# A Nanobody Against an ASCH Domain-Containing Protein

An arginine projects from a surface loop of the target, an ASCH domain-containing protein from Streptomyces. It offers a partner a positive charge to pair with, a long side chain to lie against and a backbone to hydrogen-bond.

Target: MNSQSLFFHRDYLDAVRSGRKTTTVRFRDPVEMGPVSLVFELDEDVTVPGVVTQVTGKTVAQLSEEDARADGFRDLAELQDRLRYHYPRLTPADAVTIVHFRPAP

Starting nanobody: QVQLVESGGGLVQPGGSLRLSCAASRSDLRFSSAGWYRQAPGKERESVASHYVGRSPTYADSVKGRFTISRDNAKNTVYLQMNSLKPEDTAVYYCTTINRFRNEESWGQGTQVTVSS

Every structure and every effect on binding described here is computed, not measured. Residues are numbered sequentially along each chain, without an antibody numbering scheme.

That arginine is Arg28, and it initially meets binder Tyr37, Tyr52, Ile98 and Glu105. Target Phe7 supplies a hydrophobic surface for residues from all three of the binder's complementarity-determining regions (CDRs). Each step mutates the template, meaning the best binder so far, and is judged against it.

## The Arg28 loop and its surroundings

Step 1 makes S33T in CDR1, a change predicted to help binding greatly. Binder Ser33 only grazes target Arg28, whereas Thr33 rests against it and hydrogen-bonds to its backbone. Threonine keeps the hydroxyl and adds a methyl group, which probably both fills space and orients that hydroxyl. Binder Ile98 also gains contact with target Phe27. The variant becomes the template.

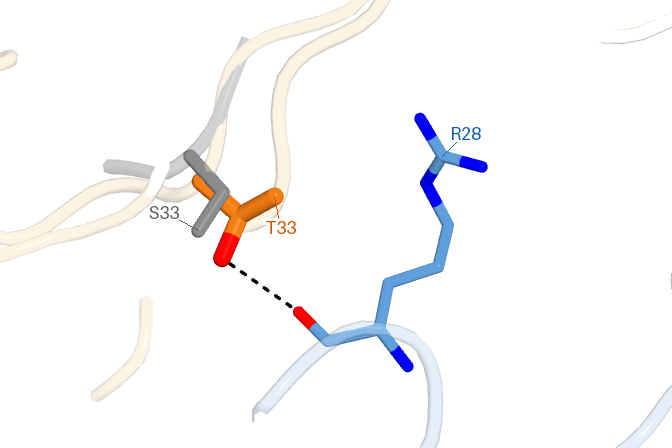
S33T beside target Arg28, with the old side chain in gray, the new one in orange and the target in blue. Dashes in these pictures mark polar contacts in a single prediction; the text counts only contacts that most of the models share.

In step 2, the F31D/N103L/E104M variant's modelled binding falls far below the template's. No reliable pose emerges, so only the old contacts offer clues. Aspartate puts a charge where binder Phe31 lay against target Phe7, and leucine lacks the amide with which binder Asn103 could bond to target Tyr87. Either may be costly, while binder Glu104 had little contact to lose.

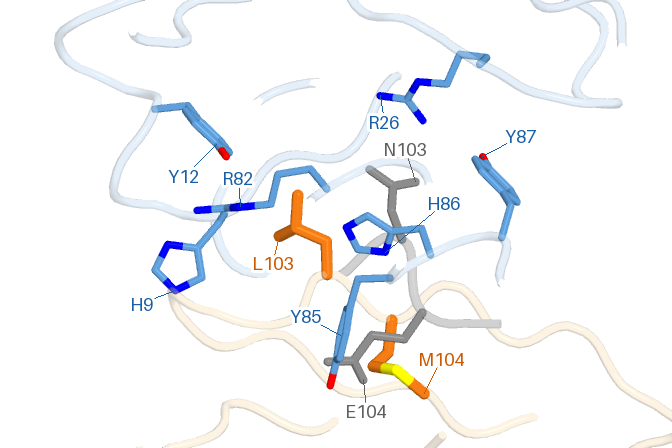
N103L and E104M near target Arg26, His86 and Tyr87.

According to the prediction for step 3, F31M/S50D makes the binder much worse at holding the target. Binder Met31 still touches target Phe7, and position 50 in CDR2 exchanges a hydrogen bond to target Arg28 for a salt bridge. Neither contact explains the decline. The cost may be indirect, since binder Val53 leaves target Phe7 and binder Arg100 loses its bond to the backbone of target Phe27.

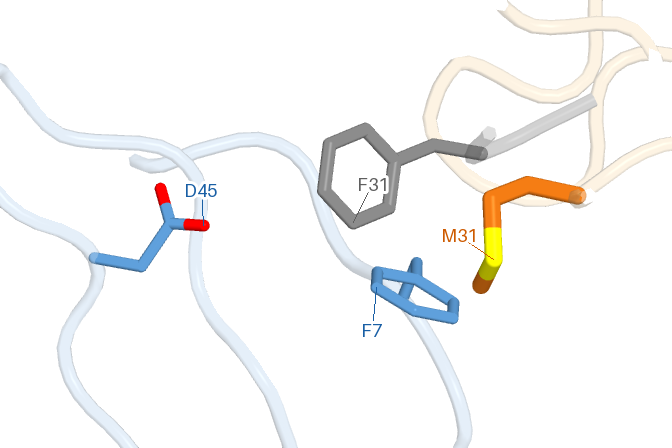
F31M with target Phe7 and Asp45.

Step 4 introduces S50Y/N103L/E104D, and the computed interaction suffers severely. The binder cannot be placed with confidence. Tyrosine may crowd the spot where binder Ser50 bonded to target Arg28, and leucine again removes the polar side chain facing target Tyr87, but the effects of the mutations cannot be separated.

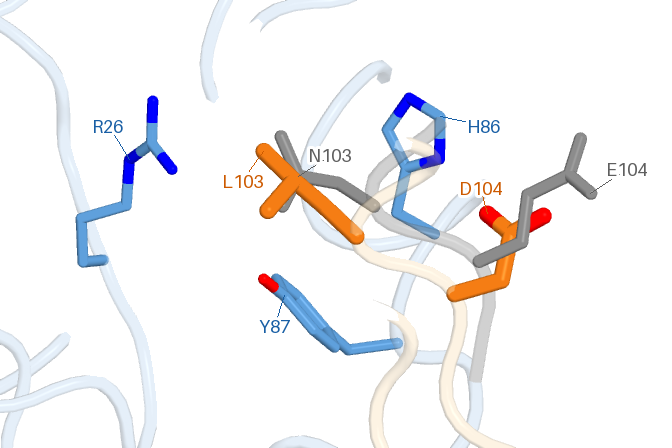
N103L and E104D with target Arg26, His86 and Tyr87.

## CDR3 and the surface around Phe7

Engineered into the template in step 5, R55V/R100W greatly loosens predicted binding. In the template, binder Arg100 forms a salt bridge with target Asp29 and hydrogen-bonds to target Tyr87 and the backbone of Phe27 and Arg28. A rigid, uncharged tryptophan is unlikely to reproduce that network. Valine likewise cannot make binder Arg55's hydrogen bonds to target Gln4 and Pro30. The variant has no dependable pose against which to check these ideas.

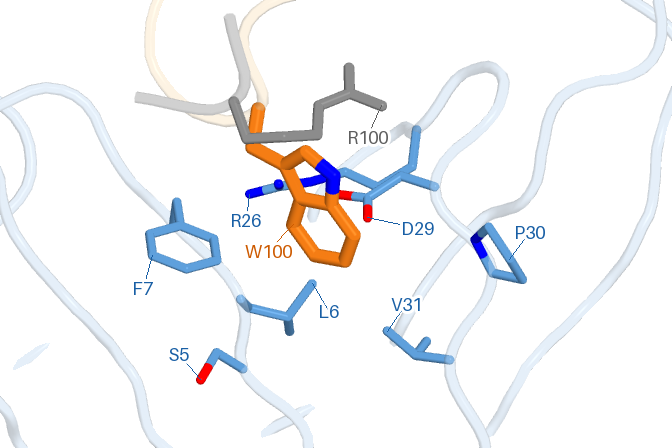
R100W, laid onto the earlier design's pose, with target Phe7, Arg26 and Asp29.

The R100I/F101Q/R102H change of step 6 is expected to hurt binding badly. Binder Ile100 touches target Asp29 but makes none of arginine's polar bonds. Binder Gln101 keeps contact with target Phe7 while giving up Val39, Phe40 and Glu41, and binder His102 replaces a salt bridge to Glu41 with a hydrogen bond. CDR3 apparently loses both charge pairing and hydrophobic coverage.

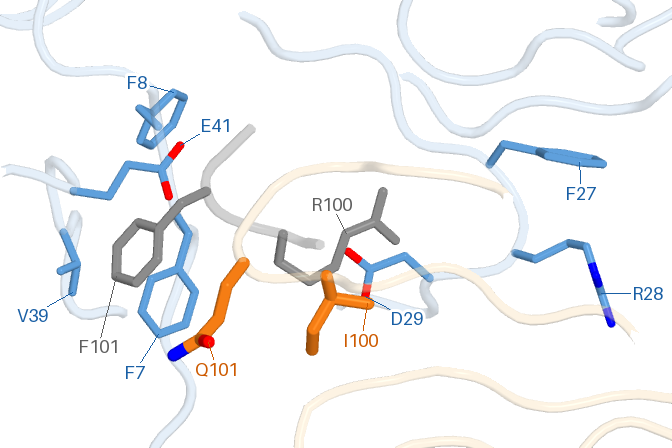
R100I and F101Q with target Phe7, Asp29, Val39 and Glu41.

In step 7, the T33D/G35S/R102K variant's predicted binding underperforms the template's by a wide margin. Binder Asp33 forfeits threonine's hold on target Arg28 and sits near target Asp29, where the like charges probably repel. Binder Lys102 retains the backbone bond to target His86 but, despite its positive charge, loses the salt bridge to target Glu41. Binder Ser35 makes no lasting contact.

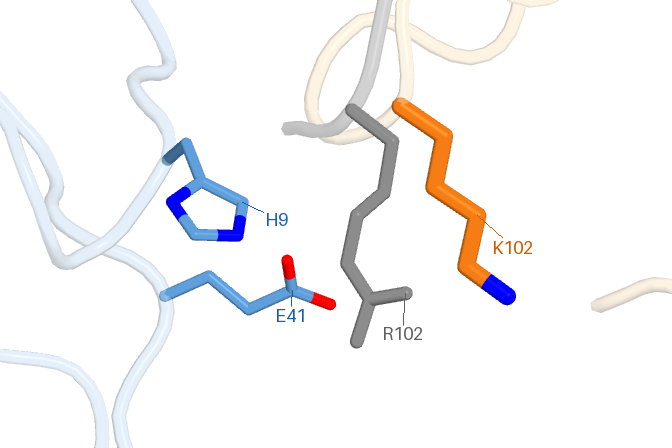
R102K with target His9 and Glu41.

Step 8 tries A34V/R55E/F101Y, which by the prediction leaves the binder far less able to hold the target. The pose is uncertain. Glutamate reverses the binder's charge beside target Pro30 and Val31, in a loop that carries acidic residues, and tyrosine adds a hydroxyl where binder Phe101 nestled among target Phe7, Val39 and Phe40. Either could be unfavorable. Binder Ala34 had only skimmed target Arg28.

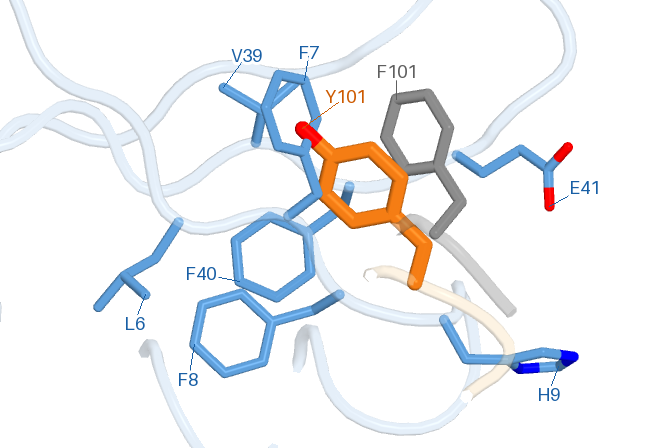
F101Y, laid onto the earlier design's pose, with target Phe7, His9, Val39 and Phe40.

With Y52Q/E105D in step 9, the modelled interaction suffers heavily. No trustworthy complex results. Glutamine removes the binder ring that lay against target Arg28 and Pro30, while aspartate shortens the side chain that leaned on target Tyr87. Lost packing at either site is a plausible cause. The template still carries S33T alone.

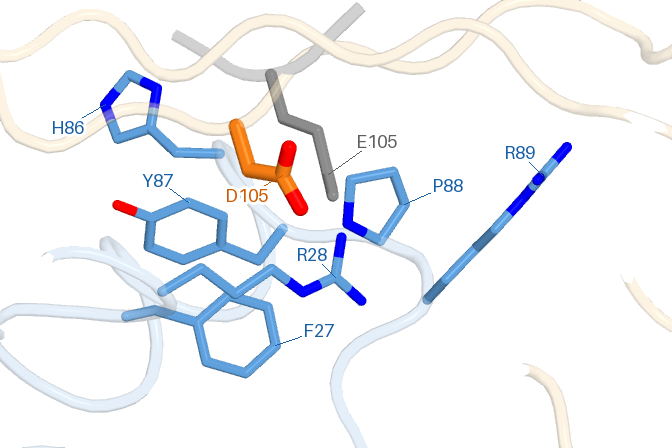
E105D with target Arg28, His86, Tyr87 and Arg89.

## CDR2 and the target's amino-terminal segment

Built into the template in step 10, A34V/G54N tightens predicted binding. Binder Val34, like the alanine before it, hardly reaches target Arg28. Binder Asn54 brushes target Ser3 and Ser5, where glycine had no consistent contact. Such faint contacts do not explain the gain, which might instead reflect a change in loop shape. Both mutations are carried forward.

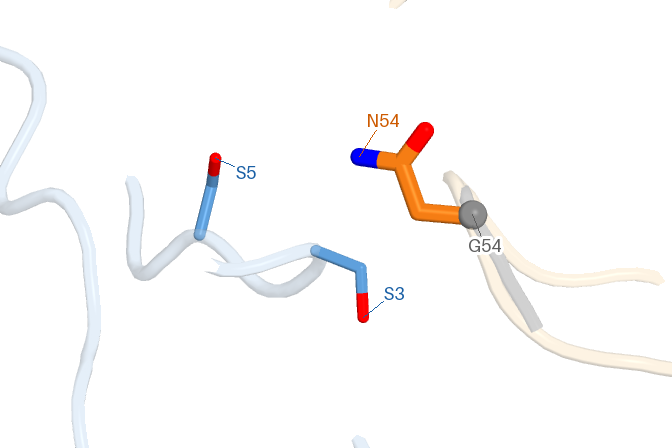
G54N with target Ser3 and Ser5.

Step 11 makes S50D/V53Y/N103Q, and the change helps computed binding. Binder Asp50 forms a salt bridge with target Arg28, and the larger Tyr53 covers target Ser5 as well as Phe7. Binder Gln103 keeps the bonds to target His86 and Tyr87 and, being one methylene longer, also reaches the backbone of Phe7. Elsewhere, binder Asn54 bonds to the backbone of target Ser3, and binder Glu105 pairs with Arg28.

All three mutations enter the template, and none can be credited alone. S50D made the same salt bridge in step 3, with the opposite outcome, so one attractive contact is a poor guide to a whole variant.

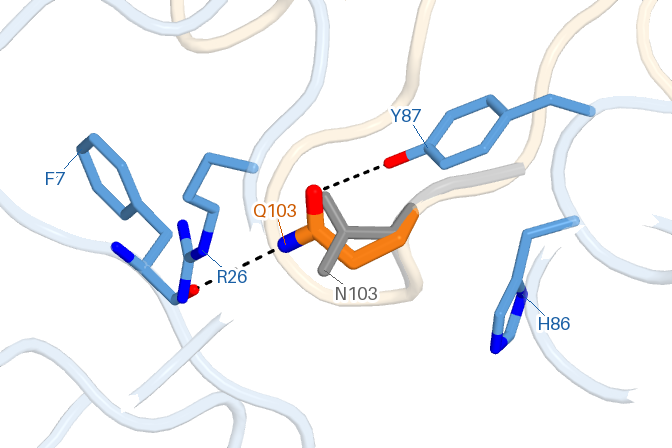
N103Q with target Phe7, Arg26, His86 and Tyr87.

## The polar network around Arg28, Asp29 and Tyr87

In step 12, the R100N variant's modelled binding underperforms the template's. Binder Asn100 still touches target Phe7 and makes a backbone hydrogen bond to target Arg26, but the salt bridge to target Asp29 and the bonds to Phe27, Arg28 and Tyr87 disappear. This single mutation suggests that arginine's reach and charge outweigh any repulsion from nearby Arg26.

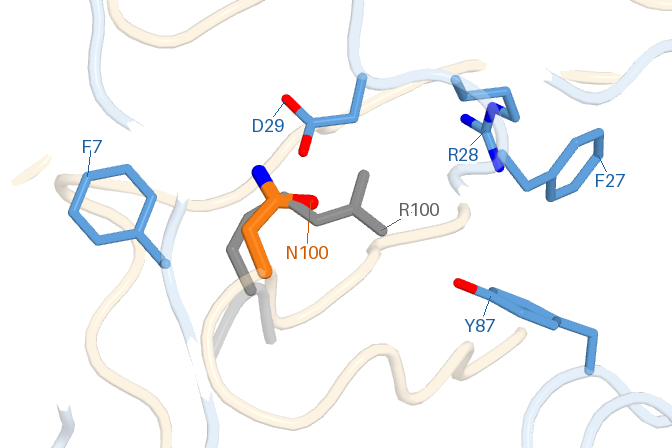
R100N with target Phe7, Phe27, Arg28, Asp29 and Tyr87.

According to the prediction for step 13, D50S/Y52F/Q103N makes the binder far worse at holding the target. Binder Ser50 returns to a hydrogen bond with target Arg28, and binder Asn103 keeps only its backbone bond to target His86. Binder Phe52 lies against target Arg28 and Pro30, so ring packing survives. The result fits a useful role for binder Asp50 and Gln103, although the missing hydroxyl at position 52 may also matter.

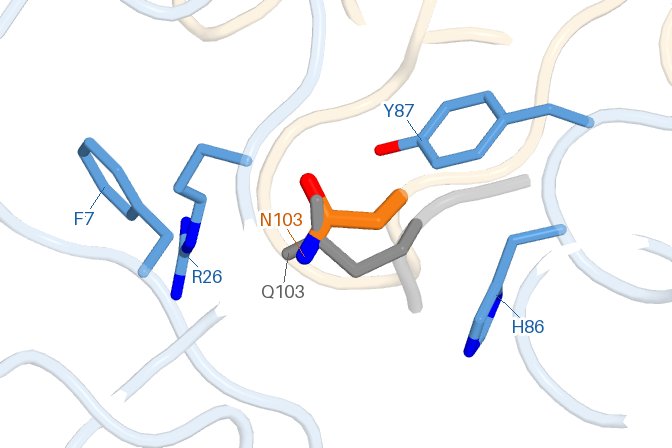
Q103N with target Phe7, Arg26, His86 and Tyr87.

Step 14 introduces F31P/D50P/R100H, and the predicted interaction suffers greatly. Binder Pro50 scarcely meets target Arg28, and binder His100 touches target Phe7 and Asp29 without arginine's polar bonds. Binder Pro31 stays against Phe7. The lost salt bridges probably contribute, and the prolines may also strain the binder's backbone.

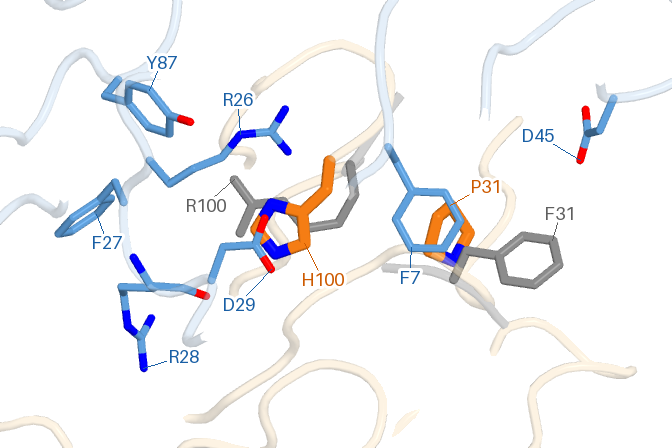
R100H and F31P with target Phe7, Arg28, Asp29 and Tyr87.

Engineered into the template in step 15, F31V/D50W/R100Q loosens modelled binding. Binder Val31 maintains contact with target Phe7, while binder Trp50 lies against target Arg28 without balancing its charge. Binder Gln100 preserves the hydrogen bond to the Arg28 backbone but cannot form a salt bridge with target Asp29. Packing seems an incomplete substitute for charge pairing here.

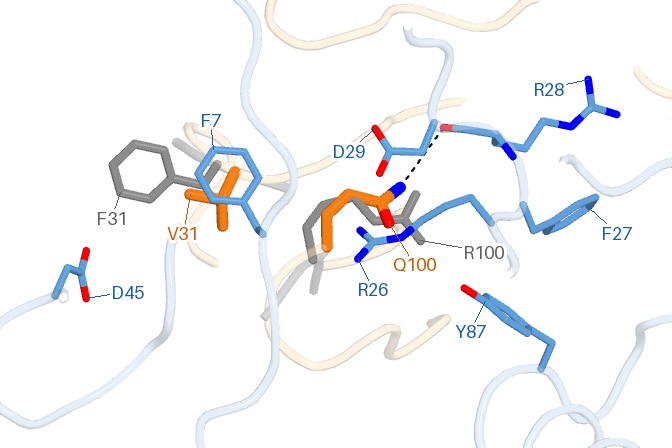
R100Q and F31V with target Phe7, Arg28, Asp29 and Tyr87.

The R100M change of step 16 is predicted to hurt binding. Methionine resembles arginine's long, flexible stem and still rests on target Phe7 and Asp29, but it makes none of the former hydrogen bonds and no salt bridge. Because that packing remains, the decline points to the value of arginine's guanidinium tip.

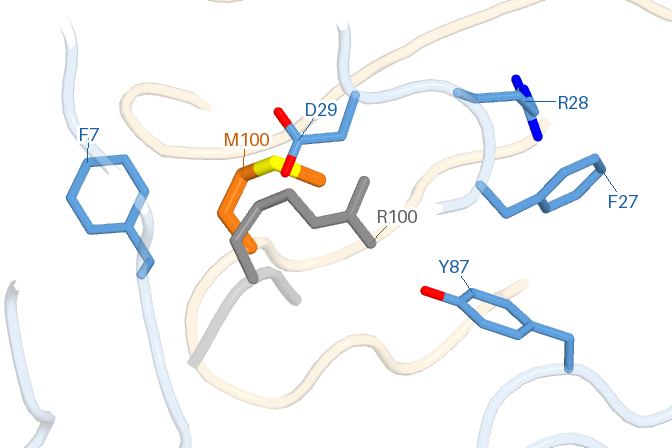
R100M with target Phe7, Phe27, Arg28, Asp29 and Tyr87.

## The whole interface

The best design is the template from step 11, S33T/A34V/S50D/V53Y/G54N/N103Q. Its interface is modelled with confidence, and it is predicted to bind far better than the starting nanobody.

Final design: QVQLVESGGGLVQPGGSLRLSCAASRSDLRFSTVGWYRQAPGKERESVADHYYNRSPTYADSVKGRFTISRDNAKNTVYLQMNSLKPEDTAVYYCTTINRFRQEESWGQGTQVTVSS

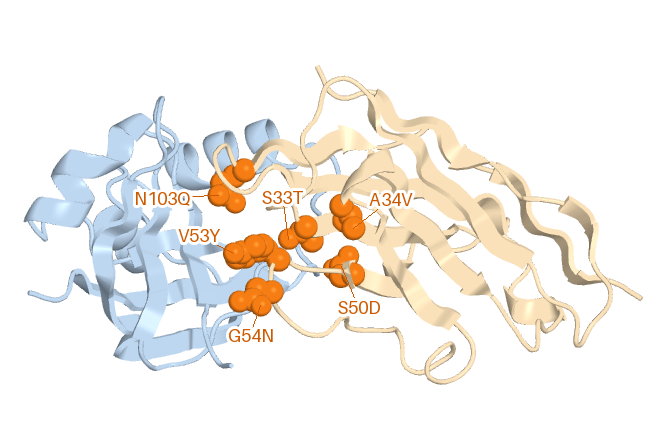
The final complex, with the target in pale blue, the binder in pale orange and the side chains that differ from the start as orange spheres.

The predictions favor a binder that engages both the side chains and the backbone of the target's Arg28 loop. Single mutations give the clearest support to threonine at binder position 33, against Arg28, and arginine at 100, against Asp29 and the neighboring backbone.

Combined mutations suggest the rest: aspartate at binder position 50 for target Arg28, aromatic rings at 31, 53 and 101 around target Phe7, arginine at 102 for target Glu41, and glutamine at 103 spanning target Phe7, His86 and Tyr87. Binder Tyr52, Arg55 and Glu105 appear worth keeping, as does the pair Val34 and Asn54.

The predictions disfavor replacing binder Arg100 with an uncharged residue. With less certainty, they also weigh against acidic residues at binder positions 31, 33 and 55, bulky rings or proline at 50, and leucine at 103.